Engineer: What stands out at this target site is a proline in a loop, one of two that flank a methionine. The target is a carboxypeptidase regulatory-like domain-containing protein from Actinomycetota, and the binder is a nanobody. Here are the two sequences we start from.
Target: MKRFLPVLLLVPLLLAACGDDGSGADADSGVRGVVLLGPQCPVVQEASPCPDEPMPGVEVRALRDGSVVGRDRTDAVGRFEIALAPGTYVLQAIVGTDGPPPTAKPVNAIVLEGSFTDVTVPVDSGIR
Starting binder: QVQLVESGGGLVQPGRSLRLSCAASGYTFSFRLMAWYRQAPGKQRELVASINSIGNTYYADSVKGRFTISRDNGKNTVYLQMNSLKPEDTAVYYCNVVGGDYWGQGTQVTVSS

Predicted structure:
């Protein structure tokens, strides 16, 4: 009686399949963007521009149904990227205190299959 | 355009500290995202640390925990405190506004025994 155990010969296939798909590349959807602090001046003059300022080192959380399902920390230029499955999310920049500025309101984001949704996450400086 | 002058570099032994200063002039320094960069011979300039107007900071992984960026808006000055220096930190150090096109002379840091 010959039992073919070529199934154990498929063990080399399992070794070939293990970890070679570059699992980070499978995250092909999510949100990306920038955290901006503004306004920076009470009055903007043409000779004295006062653009919104990137916020490096800020945690951004993605929430679904009130639960944190993803996060990133902004880079040197205030940019972040969170890999997320398609769906609807709320983004929250964590900027410290609950009361006085700077403050961040939640930002809604819709994630589509196979792409990153570009967002701007504003943080209110409190300057008027 | 913002004008920037780096200082505080030198030759030091591994494990020692240096404090770099960046004196800035021009309009709106107090509202600009500032960064320290470095360029080793034969390498591209790389960002080391950044700091915004209200003190939010970022550090490259290679310096995190050893370097501290800070600013004094009243003096229009940005600092880089460099602790536990390694030979790999040898470079010319530059400060700039993030996205700025002007580069100063920089300040040389050399870490060697």
């Amino acid at each position: 009686m010959k039992r073919f155990l070529p199934v154990l010969l498929l063990v080399p296939l399992l070794l070939a399949a293990c970890g070679d798909d570059g699992s980070g590349a499978d995250a092909d959807s999510g949100v990306r963007g920038v955290v901006l602090l503004g306004p920076q001046c009470p009055v903007v003059q043409e000779a004295s521009p006062c653009p919104d300022e990137p916020m490096p080192g800020v945690e951004v959380r993605a929430l679904r149904d009130g639960s944190v399902v993803g996060r990133d920390r902004t880079d040197a230029v205030g940019r972040f990227e969170i890999a997320l499955a398609p769906g609807t999310y709320v983004l929250q920049a964590i900027v410290g205190t609950d009361g006085p500025p700077p403050t961040a309101k939640p930002v809604n984001a819709i994630v589509l299959e196979g792409s990153f949704t570009d967002v701007t996450v504003p943080v209110d400086s409190g300057i008027r | 355009q913002v004008q920037l002058v780096e200082s505080g570099g030198g030759l030091v032994q591994p494990g020692r500290s240096l404090r770099l200063s960046c004196a800035a002039s021009g309009y709106t320094f107090s509202f600009r995202l500032m960064a320290w960069y470095r360029q080793a011979p034969g390498k591209q300039r790389e960002l080391v640390a950044s700091i915004n107007s209200i003190g939010n900071t970022y550090y490259a992984d290679s310096v995190k925990g050893r370097f501290t960026i800070s600013r004094d808006n009243g003096k229009n000055t940005v600092y880089l405190q460099m602790n536990s220096l390694k030979p790999e930190d040898t470079a010319v150090y530059y400060c700039n506004v993030v996205g700025g096109d002007y580069w100063g002379q920089g300040t040389q840091v050399t870490v060697s025994s």

Analyst: That proline is the target's P56, beside M55 and P54. Close by are the acidic E53 and a strand carrying D75, with A76 and V77 just after it. Binder residues are numbered straight along the chain, not by an antibody scheme. Everything here is computed: a structure prediction model's score for the interface, not a laboratory assay, settles each outcome.

Engineer: Begin with N56L, in the binder's CDR2. N56 rests against the target's P56. Does the binder bind the target better with this replacement?

Analyst: No, it is predicted to bind far worse, so the parent sequence stays as it is. The model no longer places the complex with confidence, so L56 has no contacts to read. Leucine is greasy enough to suit a proline in principle, and the contacts don't explain the failure.

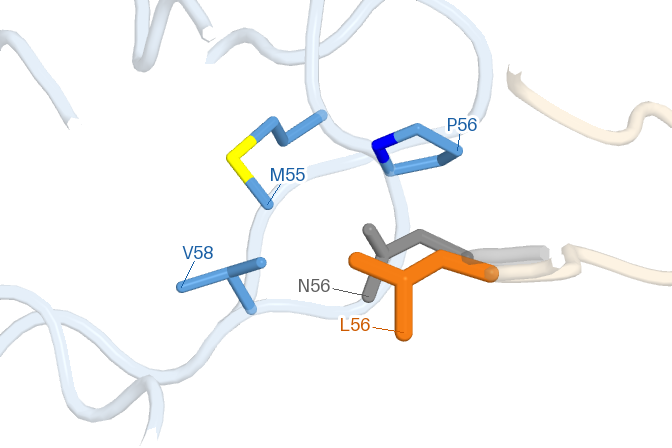
N56L in close-up, old side chain gray, new one orange, with the target's M55, P56 and V58 in blue. Dashes in these pictures mark polar contacts in a single prediction; some don't hold up in repeat predictions, and the text doesn't count them.

Engineer: Next is a pair, F31P/T57W. F31, in CDR1, lies against the target's Q40 and C41; T57, in CDR2, only grazes P56 and G57. If both went into the binder, would the complex be more or less stable?

Analyst: More stable, by prediction, and both are carried into the parent sequence. Yet P31 keeps only the Q40 contact, and W57 grazes the same two residues as before. The contacts don't account for the gain, and nothing here separates the two replacements.

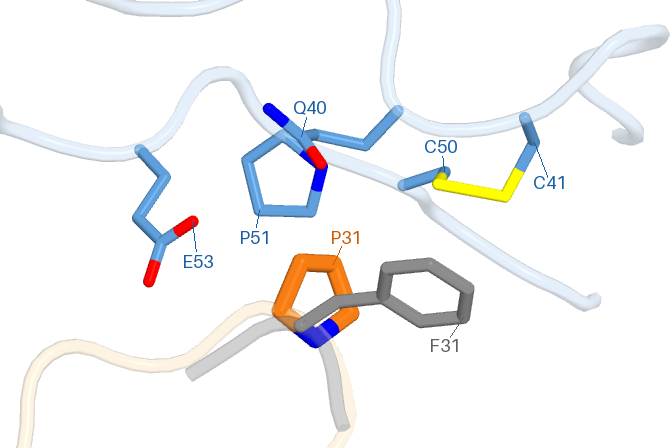
F31P/T57W in close-up, with the target's Q40, C41, C50, P51 and E53.

Engineer: Now L33R in CDR1. L33 sits against the target's P54, P56 and V77, and its backbone hydrogen-bonds to E53. Would you expect the replacement to destabilise the complex?

Analyst: Yes, the complex is likely destabilised, and by a large margin; the parent sequence is kept. No reliable placement comes back for R33. A probable reason is that a long, charged side chain is a poor substitute for leucine among prolines and a valine, even with an acidic residue nearby.

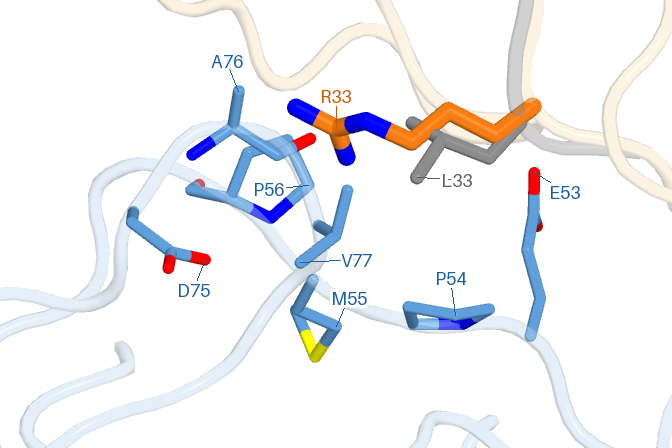
L33R laid onto the earlier design's pose, with the target's E53, P54, M55, P56, D75, A76 and V77.

Engineer: Y58L is next, in CDR2. Y58 lies against the target's D75 and A76. For my report I need a short answer: what is the expected effect on binding?

Analyst: Expected to diminish binding strongly, so Y58 stays. The model loses its confident placement of the complex. Leucine is smaller and has no aromatic ring, which may leave D75 and A76 poorly covered.

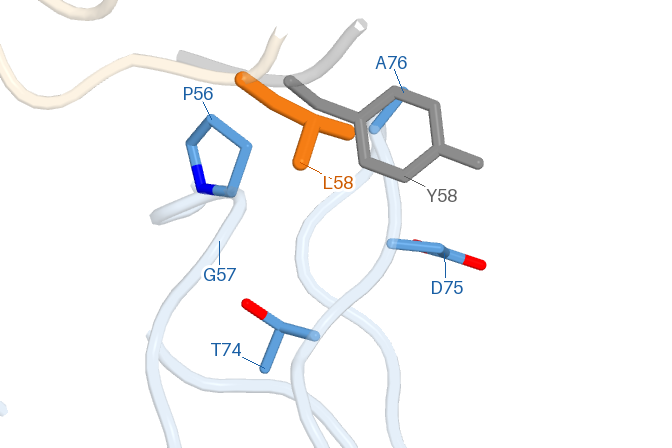
Y58L in close-up, with the target's P56, G57, T74, D75 and A76.

Engineer: Same position, different side chain: Y58W. Does it compromise recognition of the target?

Analyst: No, recognition is predicted to improve, and W58 joins the parent sequence. It meets the same two target residues, D75 and A76, as the tyrosine did. Perhaps the larger aromatic surface covers them better, though the contact list alone doesn't show it.

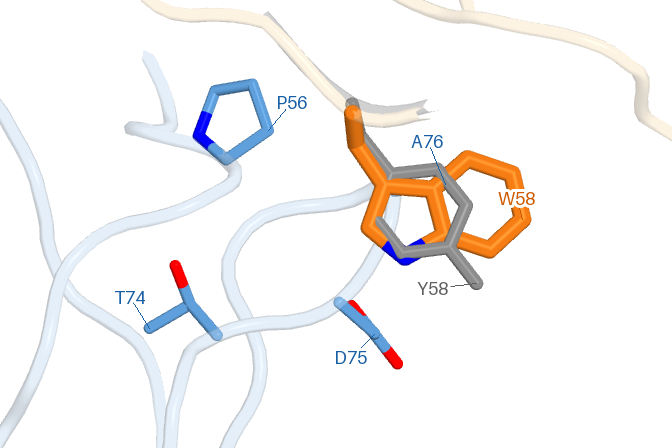
Y58W in close-up, with the target's P56, T74, D75 and A76.

Engineer: Back to position 56 with N56F. In the current parent sequence, N56 still touches only the target's P56. Does the binder bind better with phenylalanine there?

Analyst: Yes, better, according to the prediction, and F56 is carried forward. It reaches the target's M55, P56, V58 and V95, while the binder's I54 picks up P102. N52 gives up a hydrogen bond to the backbone of P54. The broad nonpolar contact probably outweighs that loss. As N56L failed in an earlier parent sequence, being greasy isn't enough by itself; the aromatic ring may matter.

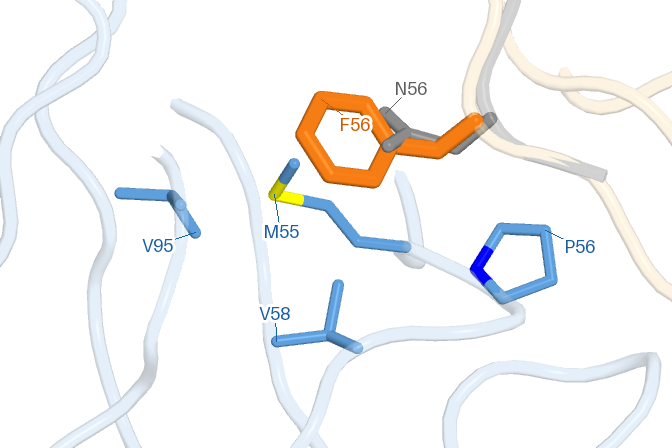
N56F in close-up, with the target's M55, P56, V58 and V95.

Engineer: Then F56R, which swaps that phenylalanine and its contacts with M55, P56, V58 and V95 for an arginine. Would the complex be more or less stable?

Analyst: Far less stable, the model predicts, and F56 is retained. R56 has no trustworthy placement. The likely problem is a positive charge where the target offers mostly nonpolar side chains.

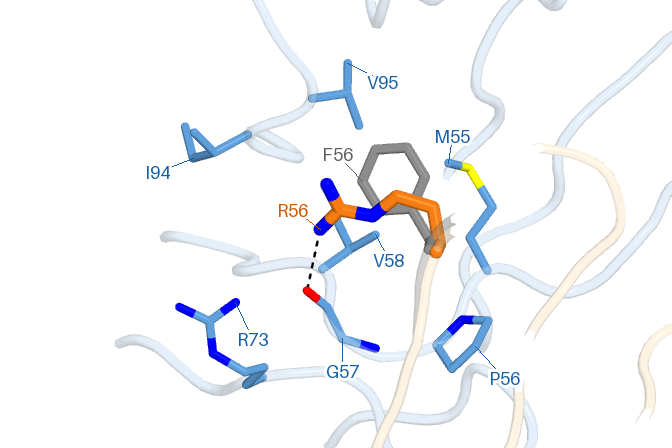
F56R in close-up, with the target's M55, P56, G57, V58, R73, I94 and V95.

Engineer: Another pair: L33I/S53V. L33 has its backbone hydrogen bond to the target's E53 and its contacts with P54, P56 and V77. S53, in CDR2, hydrogen-bonds to E53 through both backbone and side chain. Would you expect the pair to destabilise the complex?

Analyst: Yes, a large destabilisation is predicted, and neither replacement is kept. Neither new residue can be placed confidently. Valine can't make the side-chain hydrogen bond that serine offers E53, which may contribute, but the pair doesn't show which change does the harm.

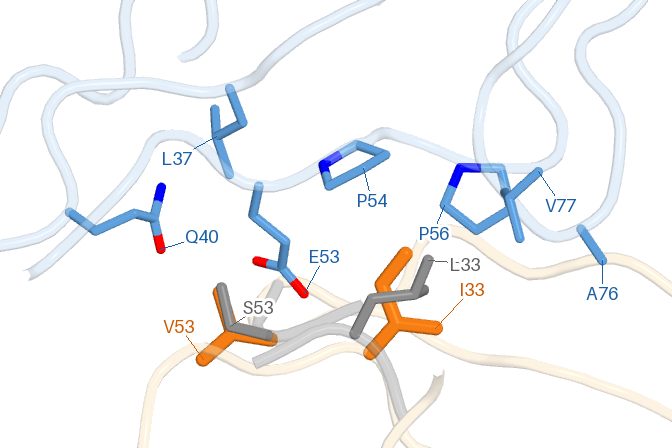
L33I/S53V in close-up, with the target's L37, Q40, E53, P54, P56, A76 and V77.

Engineer: I54T, also in CDR2. I54 rests on the target's L37 and P102. What should my report give as the expected effect on binding?

Analyst: Expected to diminish binding, though less drastically than the previous pair; I54 remains. T54 only skims L37 and M55, and the contact with P102 is gone. Threonine is smaller and more polar, so it probably offers these nonpolar residues less.

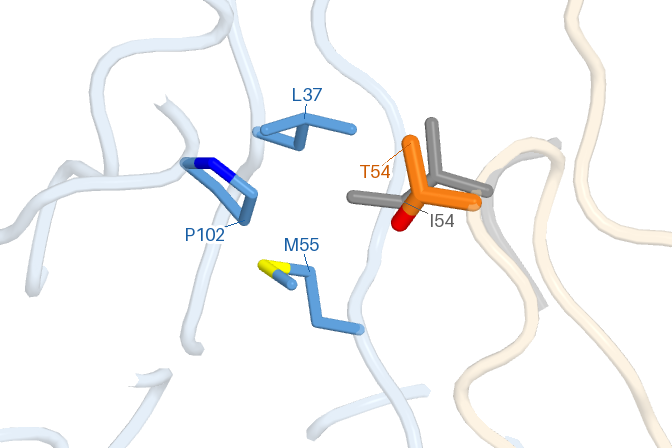
I54T in close-up, with the target's L37, M55 and P102.

Engineer: P31Q returns to CDR1, where P31 touches the target's Q40. Does it compromise recognition?

Analyst: No, recognition is predicted to be about the same, and the parent sequence keeps P31. Q31 hydrogen-bonds to Q40 through its backbone, and its side chain bonds to the backbone of Q40. Those added bonds bring no predicted gain, perhaps because this polar spot contributes little overall.

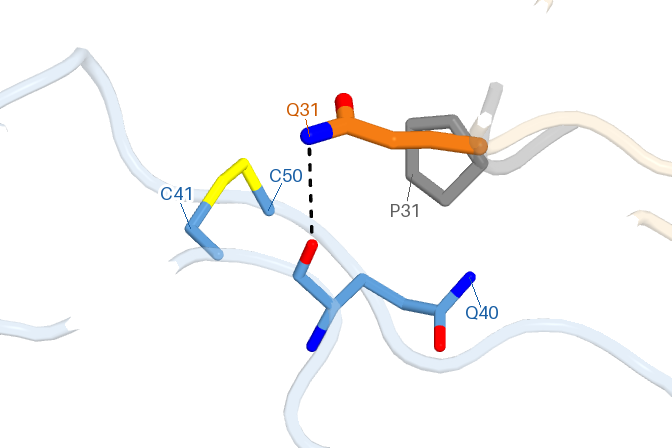
P31Q in close-up, with the target's Q40, C41 and C50.

Engineer: The next round is N52F/W58Y. N52, in CDR2, contacts the target's E53 and P56; W58 covers D75 and A76. Does the binder bind better with both?

Analyst: No, far worse by prediction, so both old residues stay. The complex has no dependable placement. Tyrosine at 58 was workable in an earlier parent sequence, which draws suspicion to the bulky F52, but neither replacement is tested alone here.

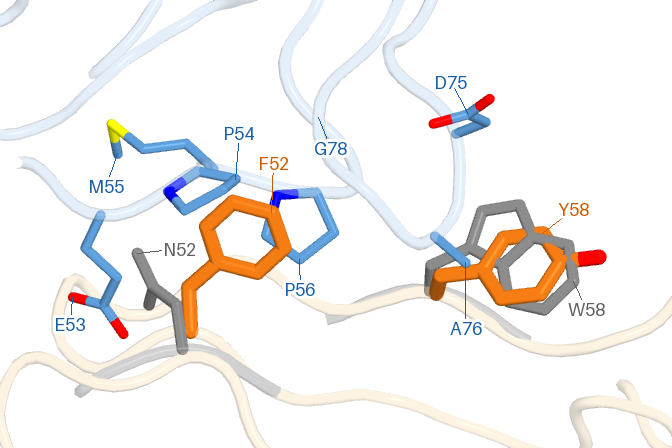
N52F/W58Y laid onto the earlier design's pose, with the target's E53, P54, M55, P56, D75, A76 and G78.

Engineer: L33F, then. L33 still has its backbone bond to the target's E53 and touches P54, P56 and V77. More stable, or less?

Analyst: Less stable, the prediction says, though not as severely as with L33R. F33 touches E53, P54 and P56 but loses V77 and the backbone bond. N52 gains a hydrogen bond to E53, while P31 loses Q40, and L47 and S50 lose their packing against A76. The larger ring probably disturbs its neighbours.

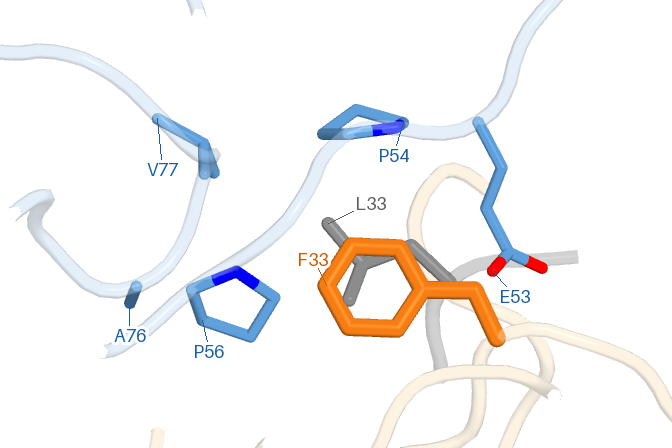
L33F in close-up, with the target's E53, P54, P56, A76 and V77.

Engineer: Now S50F/N52Q, both in CDR2. The side chain of S50 hydrogen-bonds to the backbone of the target's A76 and also rests against that residue; N52 touches E53 and P56. Would you expect destabilisation?

Analyst: Yes, the complex is likely destabilised, and severely; the parent sequence is unchanged. Neither new side chain has a credible placement. Phenylalanine is large and can't replace serine's side-chain hydrogen bond, but this round can't separate it from N52Q.

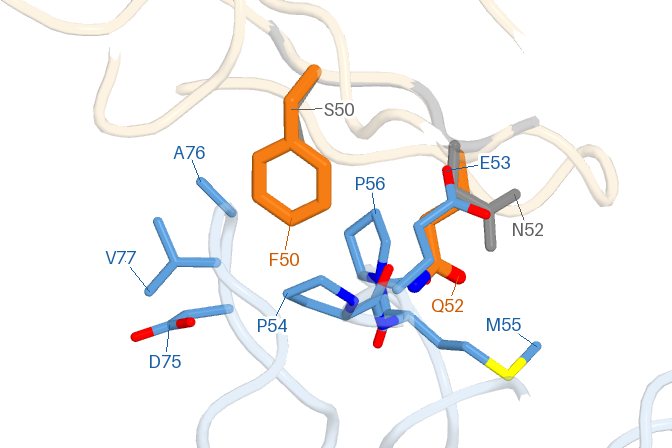
S50F/N52Q laid onto the earlier design's pose, with the target's E53, P54, M55, P56, D75, A76 and V77.

Engineer: So take S50F alone, with the same S50 contacts to A76 at stake. What is the expected effect, in brief?

Analyst: Expected to diminish binding greatly, and S50 is kept. Again no confident placement emerges. S50F is therefore enough to cause a large predicted loss without N52Q, whose own effect remains unknown. Size and the missing hydroxyl are both plausible causes.

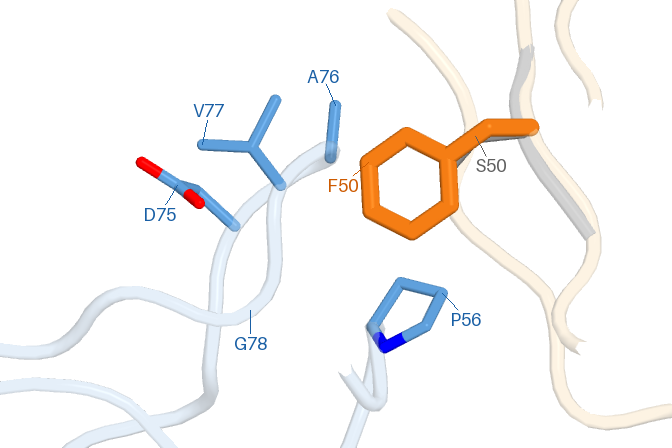
S50F laid onto the earlier design's pose, with the target's P56, D75, A76, V77 and G78.

Engineer: And S50T, a much smaller change at that position, facing the same A76. Is recognition compromised?

Analyst: No, it is predicted to be essentially unaffected, and the parent sequence keeps serine. T50 retains both the hydrogen bond to A76's backbone and the packing. L47 loses A76 and V98 loses V77, without a clear net cost. Keeping the hydroxyl probably helps.

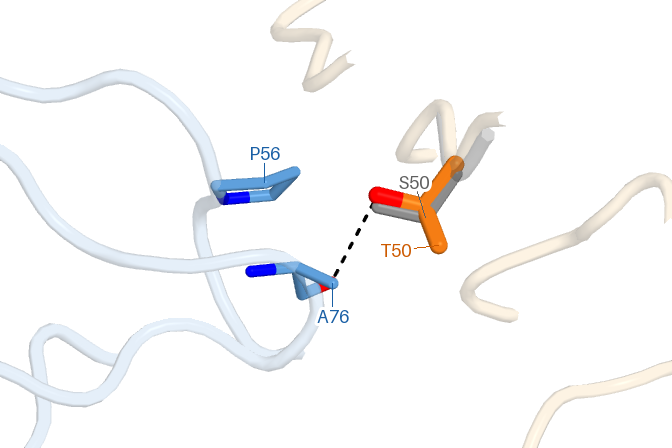
S50T in close-up, with the target's P56 and A76.

Engineer: S50D/F56P pairs two positions we know. S50 bonds to and rests on the target's A76; F56 covers M55, P56, V58 and V95. Does the binder bind better?

Analyst: No, much worse by prediction, and neither is adopted. The model can't place the complex confidently. Aspartate adds a negative charge near D75, and proline gives up the aromatic ring; either could hurt, but the pair leaves the blame undivided.

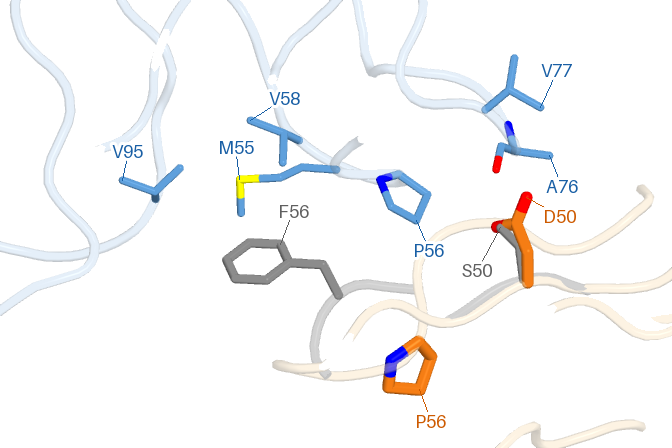
S50D/F56P laid onto the earlier design's pose, with the target's M55, P56, V58, A76, V77 and V95.

Engineer: That completes the rounds. Which sequence stands?

Analyst: The one carrying F31P, T57W, Y58W and N56F, predicted to be far better than the starting binder, with a confidently modelled interface. Whether it binds in reality is unknown.
Final binder: QVQLVESGGGLVQPGRSLRLSCAASGYTFSPRLMAWYRQAPGKQRELVASINSIGFWWYADSVKGRFTISRDNGKNTVYLQMNSLKPEDTAVYYCNVVGGDYWGQGTQVTVSS

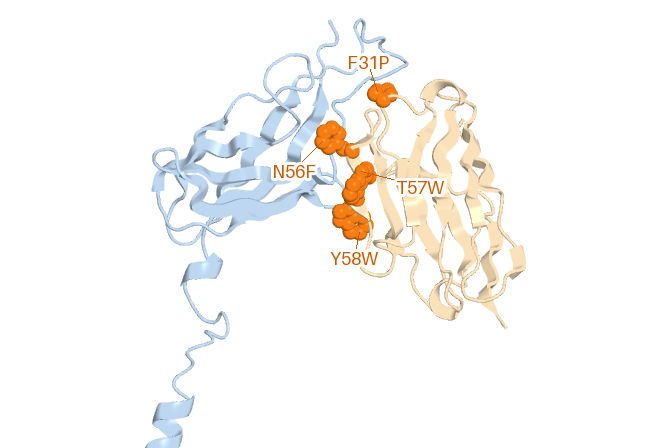
The whole final complex, target pale blue and binder pale orange, with the side chains that differ from the start as orange spheres.

Engineer: What does this target want from a binder?

Analyst: The predictions favor a broad aromatic at binder position 56 against the target's M55, P56, V58 and V95; leucine and arginine both fail there. They favor an aromatic at 58 over D75 and A76, tryptophan ahead of tyrosine, and not leucine. Position 33 wants leucine beside P54, P56 and V77: arginine and phenylalanine each cost binding, while isoleucine is tested only in a pair. At 54, isoleucine suits L37 and P102 better than threonine.

Position 50 needs a small side chain with a hydroxyl for the backbone of A76. Serine and threonine serve about equally, and phenylalanine is to be avoided. S53 and N52 near E53 are best left alone, though the evidence comes only from paired replacements. Position 31 is tolerant, at least between proline and glutamine. The value of W57 stays open, since it arrives together with P31. Above all, avoid placing charge against the nonpolar patches, or bulk where a small residue fits.